Reading a nanobody interface on a DUF2218 domain, one substitution at a time

The surface in question is a mostly helical face of a DUF2218 domain-containing protein from Roseobacteraceae, with one strand residue and two loop residues at its edge. It is rich in histidine, lysine and arginine, with several phenylalanines set among them, so a binder meets positive charge and exposed aromatic surface side by side. The binder is a nanobody.

Target sequence: MFTSTAKFTTQRASGYLQQLCKHFAHKIEVQFDATSGLITFPFGQCVLAAEDGVLEFTVSGETQADLTQTRRVIASHFERFAFREHPKLDWQPVVSA

Starting nanobody: DVQLQESGGGSVQAGGSLTLSCTASGLDPSLYDMGWYRQAPGKERELIATIYSEGKIGYKDSVQGRFIITRDNTGDNTKSTVTLQMNRLKPEDTAVYYCNTLALLSDIETWGQGTRVTVSS

Numbering simply counts along each chain, so the nanobody numbers are not a standard antibody scheme. Everything below, structures and rankings alike, is computed from predicted complexes and judged at the interface; nothing was measured.

In the starting design, CDR3 does much of the work. Binder Leu102, Leu104 and Leu105 lie against target residues including His77, Phe24 and Phe41, while binder Glu109 forms a salt bridge with target Arg80. CDR2 covers target Gln19, His23, His26 and Phe81. Each design below changes the baseline, meaning the best design so far.

The first design makes a single CDR2 substitution, Gly58→Lys. It ranks far worse, and the baseline stays as it is. Gly58 has no steady target contact to lose, but with lysine the prediction no longer settles on a trustworthy placement. One possible reason is charge: the new lysine joins binder Lys56 on a loop facing an already basic surface.

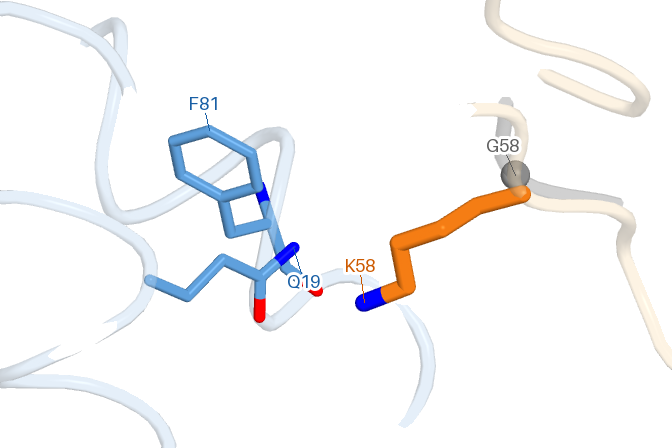
Binder Gly58→Lys, with the old side chain in gray, the new one in orange and target Gln19 and Phe81 in blue. Only one of the repeated predictions is pictured each time, with dashes for its possible hydrogen bonds; some don't hold up in repeat predictions, and the text doesn't count them.

Next comes Tyr52→Phe, also in CDR2. This one ranks better and becomes the new baseline. Phe52 keeps the contacts Tyr52 had with target His23, Arg80 and Phe81, so the ring appears to matter more than the hydroxyl. Elsewhere, binder Asp33 gains a hydrogen bond to His23 and Thr50 now rests on Arg80, while the backbone bond from Tyr59 to Arg84 disappears.

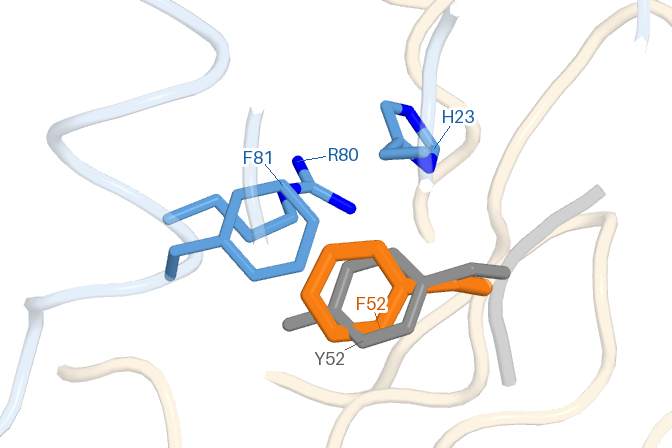
Binder Tyr52→Phe beside target His23, Arg80 and Phe81.

Three substitutions follow together: Tyr59→Trp in CDR2, plus Leu102→Phe and Ser106→Tyr in CDR3. The result is a large predicted loss, and the baseline holds. Leu102 had been packed against target Ser76, His77 and Arg80, while Tyr59 and Ser106 made only light contact. No reliable pose emerges for the variant. All three new side chains are bulkier, so crowding is a reasonable suspicion, but the culprit can't be singled out.

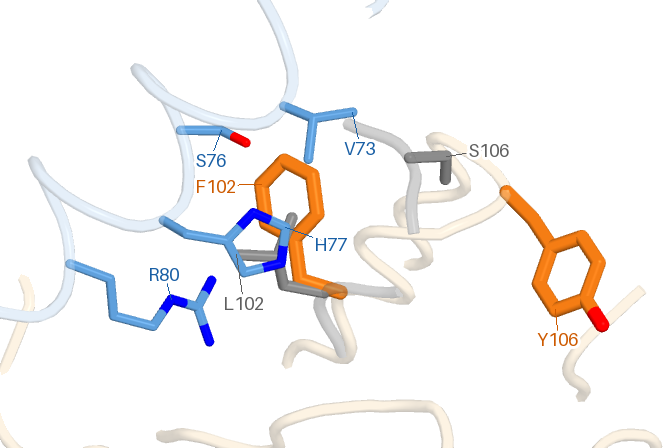
Binder Leu102→Phe and Ser106→Tyr, laid onto the earlier design's pose, near target Val73, Ser76, His77 and Arg80.

Phe52→Leu in CDR2 and Leu105→Ile in CDR3 are tried as a pair. The pair ranks far worse and is dropped. Leu52 still touches target Arg80 and Phe81 but loses His23, where an aromatic ring probably suits the histidine better. Leu105 had packed on Ile28 and Phe41; Ile105 makes only glancing contacts around that pocket. Either change could be responsible.

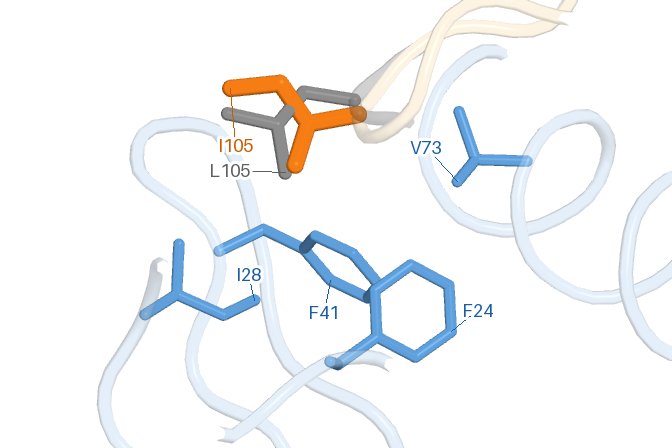
Binder Leu105→Ile near target Phe24, Ile28, Phe41 and Val73.

The next pair is Lys56→Leu in CDR2 and Ala103→Arg in CDR3. The modelled interaction gets stronger, and both substitutions are carried forward. Lys56 had lain against target Gln19; Leu56 packs on Phe81 instead, a sensible match of greasy with greasy. Position 103 keeps its backbone hydrogen bond to His77. Binder Leu105 also gains contact with Phe24, though Ser30 loses its bond to Lys27 and Leu104 its backbone bond to His77.

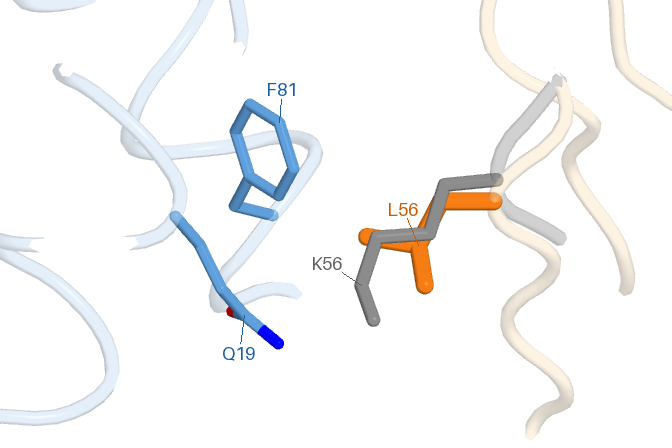
Binder Lys56→Leu beside target Gln19 and Phe81.

Now Ser30→Asn and Asp33→Thr in CDR1 are combined with a second try of Gly58→Lys. Together they bring a predicted gain and become the baseline. Lys58 now hydrogen-bonds to target Gln19 and to the backbone of Phe81, and packs on Phe81, where Gly58 had merely grazed Phe83. Asn30 lightly touches His26, and Thr33 gives up the Asp33 bond to His23. Lys58 failed alone earlier; the loss of the neighboring Lys56 charge may be what lets it fit here, though the CDR1 changes could also contribute.

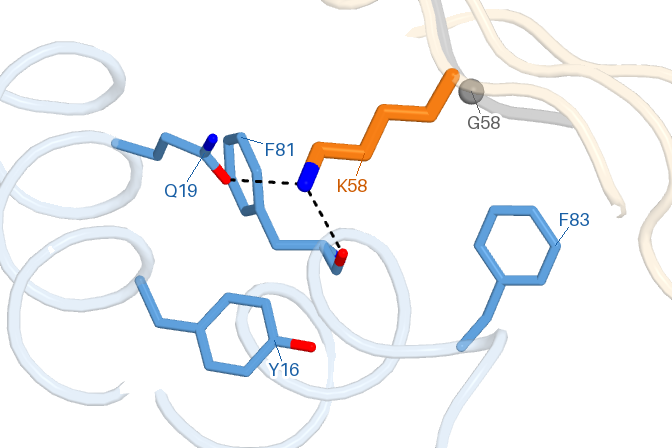
Binder Gly58→Lys near target Tyr16, Gln19, Phe81 and Phe83.

Another trio follows: Gly35→Ser in CDR1, Phe52→Tyr in CDR2 and Leu102→Ile in CDR3. It ranks far worse, so the baseline is kept. Before the change, Gly35 sits lightly by target Arg80, Phe52 covers His23, Arg80 and Phe81, and Leu102 packs on Ser76, His77 and Arg80. Afterward the placement is not dependable, so there are no new contacts to interpret and no way to divide the blame.

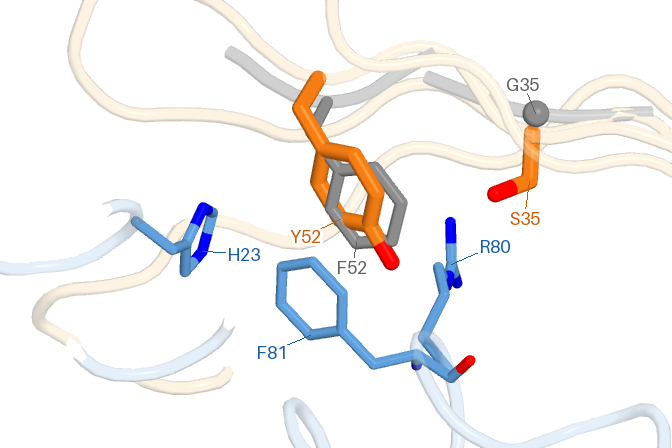
Binder Phe52→Tyr and Gly35→Ser, laid onto the earlier design's pose, near target His23, Arg80 and Phe81.

Lys58→Asn and Leu105→Ile are next. A large predicted loss results, and neither is kept. Asn58 gives up the bonds to target Gln19 and the Phe81 backbone and packs on Phe83 instead, perhaps because its shorter side chain reaches less far. Ile105 keeps Ile28 and Phe41 but loses Phe24. Binder Thr50 also comes away from Arg80.

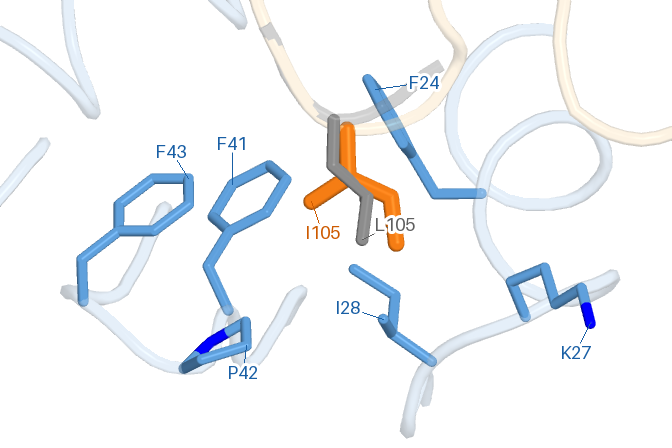
Binder Leu105→Ile near target Phe24, Lys27, Ile28, Phe41, Pro42 and Phe43.

One design takes Asn30→Ser, Lys58→Gly and Arg103→Leu together. It ranks about level with the baseline, which stays in place. Gly58 loses the bonds to target Gln19 and the Phe81 backbone, yet Ser30 gains a backbone hydrogen bond to His26, which may offset some of that. Leu103 holds the same backbone bond to His77 that Arg103 did. Lys58 therefore looks useful rather than indispensable.

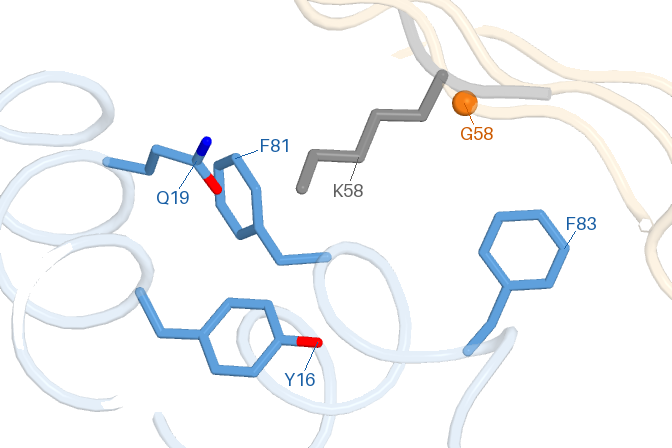
Binder Lys58→Gly near target Tyr16, Gln19, Phe81 and Phe83.

Leu56→Phe in CDR2 is paired with Arg103→Ser in CDR3. This design ranks far worse and the baseline survives. The whole binder is placed differently: position 56 leaves target Gln19 and Phe81 for Thr40, Phe41 and Pro42, and Ser103 has no steady contact where Arg103 had a backbone bond to His77. The larger ring at 56 may not fit the original site, but the two changes can't be separated.

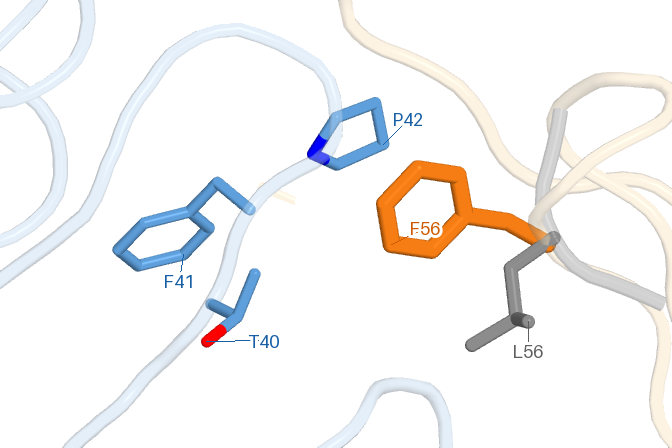
Binder Leu56→Phe, with the old binder laid onto the new pose, near target Thr40, Phe41 and Pro42.

Gly35→Asn, in CDR1, is tested by itself. It ranks worse and is not adopted. Both glycine and asparagine only skim target Arg80, so the contacts do not explain the drop; a side chain may simply be unwelcome in a spot that glycine fills with none.

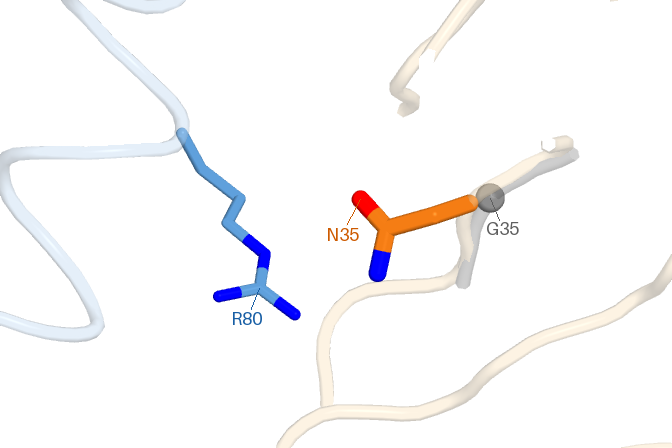
Binder Gly35→Asn beside target Arg80.

Two CDR3 substitutions come next, Asn100→Ser and Leu105→Tyr. The modelled interaction becomes far weaker, and the baseline remains. Ser100 loses the hydrogen bond to target Arg80, keeping only a light touch. Tyr105 trades Phe24 for Phe43 while still packing on Ile28 and Phe41. Around them, Tyr37 loses its bond to Arg80 and Leu102 its packing there, although Thr50 gains a bond to the same arginine. The weakened hold on Arg80 is a likely factor.

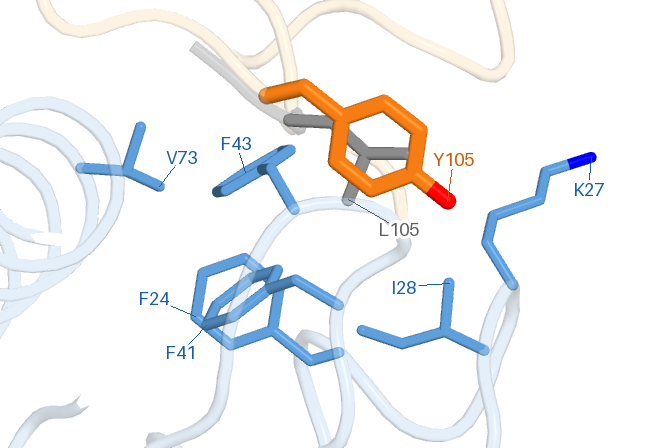
Binder Leu105→Tyr near target Phe24, Lys27, Ile28, Phe41, Phe43 and Val73.

Leu104→Ile and Ser106→Leu, both in CDR3, are made together. They rank far worse and go no further. Ile104 keeps target Phe24 and the backbone bond to His77 but drops His23 and Lys27, perhaps because its branched shape covers them less well. Leu106 still makes only slight contact, now with Gln69, Val73 and His77.

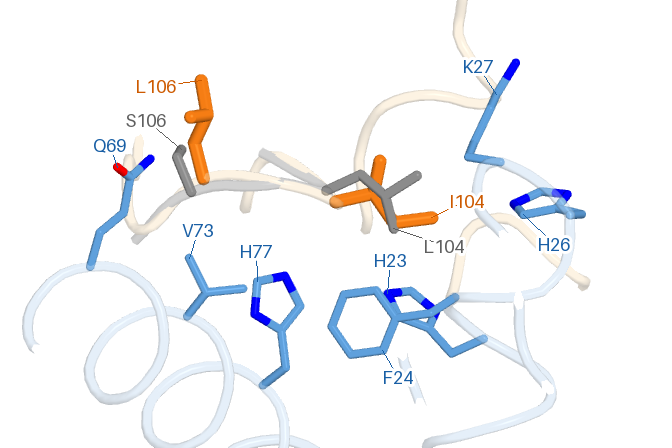
Binder Leu104→Ile and Ser106→Leu near target His23, Phe24, His26, Lys27, Gln69, Val73 and His77.

Thr50→Tyr in CDR2 joins Leu102→Trp in CDR3. The outcome is a large predicted loss, leaving the baseline untouched. Thr50 rests on target Arg80, and Leu102 fits against Ser76, His77 and Arg80. With two much larger aromatics, the model finds no convincing placement, which is compatible with overcrowding around Arg80.

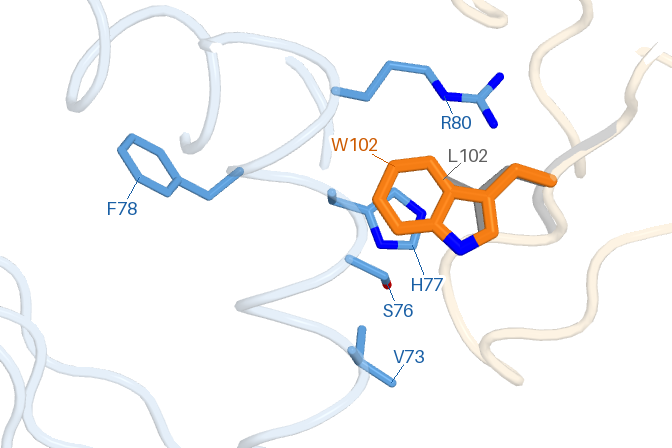
Binder Leu102→Trp, laid onto the earlier design's pose, near target Val73, Ser76, His77, Phe78 and Arg80.

Three CDR2 positions change at once: Phe52→Ile, Lys58→Ala and Tyr59→Pro. The design ranks worse, and the baseline stands. Ile52 keeps target Phe81 but loses His23 and Arg80; Ala58 is too short to replace the lysine's bonds; Pro59 touches Phe83 and Arg84 as lightly as Tyr59 did. Leu56 also loses its packing and Glu54 its bond to His23. New CDR1 contacts with His23, His26 and Arg80 evidently don't make up the difference.

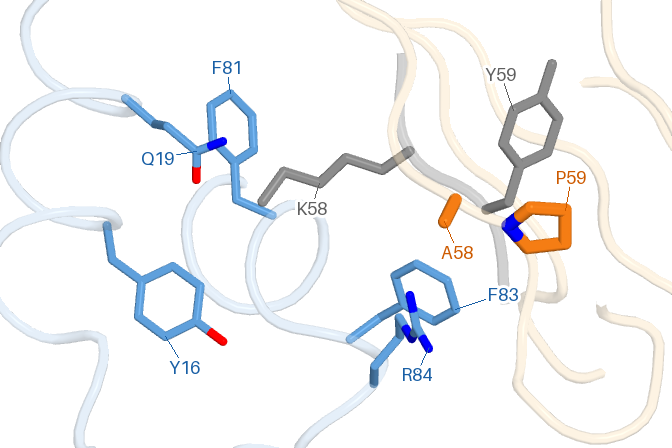
Binder Lys58→Ala and Tyr59→Pro near target Tyr16, Gln19, Phe81, Phe83 and Arg84.

Asn30→Ser is then combined with Leu56→Lys. It ranks far worse, and the baseline is unchanged. Leu56 had been packed on target Gln19 and Phe81; with lysine there, the pose is no longer reliable. Lys56 would sit near Lys58 over a basic surface, so charge repulsion is a plausible cause, though Ser30 changes too.

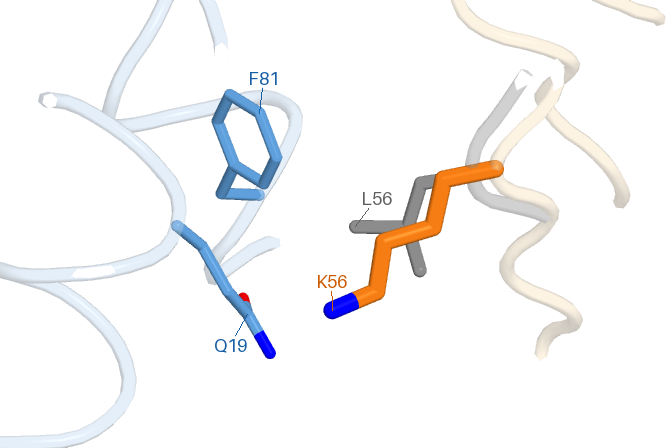
Binder Leu56→Lys, laid onto the earlier design's pose, beside target Gln19 and Phe81.

Gly35→Gln in CDR1 and Glu109→Gln in CDR3 form another pair. Again the ranking is far worse, and neither is carried forward. Glu109 holds a salt bridge with target Arg80, and glutamine, being neutral, cannot. That loss probably hurts, but Gln35 adds bulk where glycine sat, and without a firm pose the two effects stay tangled.

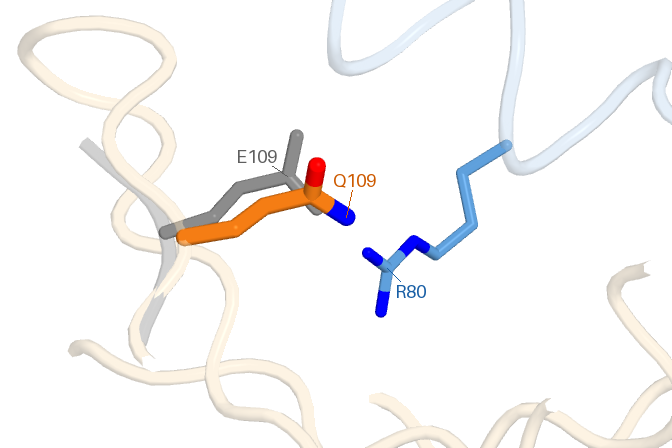
Binder Glu109→Gln, laid onto the earlier design's pose, beside target Arg80.

Asn30→Met and Gly35→Asp in CDR1 are combined with Ser106→Leu in CDR3. The trio ranks far worse and is rejected. Asp35 does form a salt bridge with target Arg80, and Lys58 additionally packs on Phe83, yet Met30 loses the light touch on His26 and Leu106 still makes only slight contacts. The contacts do not account for so large a drop; an added salt bridge is evidently not enough.

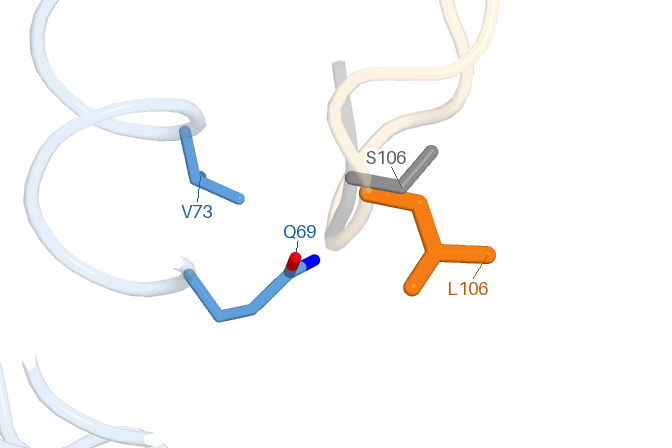
Binder Ser106→Leu near target Gln69 and Val73.

The overall best is therefore the design carrying Ser30→Asn, Asp33→Thr, Tyr52→Phe, Lys56→Leu, Gly58→Lys and Ala103→Arg. It ranks far better than the starting design, with a confidently predicted interface.

Final nanobody: DVQLQESGGGSVQAGGSLTLSCTASGLDPNLYTMGWYRQAPGKERELIATIFSEGLIKYKDSVQGRFIITRDNTGDNTKSTVTLQMNRLKPEDTAVYYCNTLRLLSDIETWGQGTRVTVSS

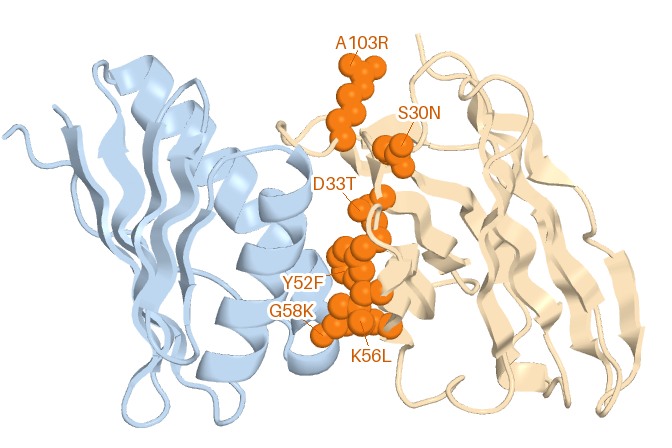
The whole final complex, with the target in pale blue, the binder in pale orange and the side chains that differ from the start as orange spheres.

What does this target want from a binder? The predictions favor phenylalanine at binder position 52, over target His23, Arg80 and Phe81; removing the tyrosine hydroxyl is the clearest single gain. They favor leucine at 56 against Gln19 and Phe81, while lysine and phenylalanine there both appear in losing combinations. Lys58 can reach Gln19 and the Phe81 backbone, but its value depends on its surroundings, and glycine does about as well in one combination.

In CDR3, leucines at 102, 104 and 105 look well matched to the surface running from His77 to Phe24 and Phe41. Every replacement tried there ranks far worse, though always alongside another change. Glu109 and Asn100 engage Arg80, so keeping an acid at 109 and a hydrogen-bonding side chain at 100 is the cautious choice. Position 103 seems to work mainly through its backbone, with serine the doubtful case.

The things to avoid are side chains at 35, where every replacement for glycine falls in a design that ranks worse, extra positive charge crowded into CDR2, and bulk added around Arg80 without room for it. The broad recipe the predictions support is greasy and aromatic side chains over the phenylalanines, with a well-placed negative charge for Arg80.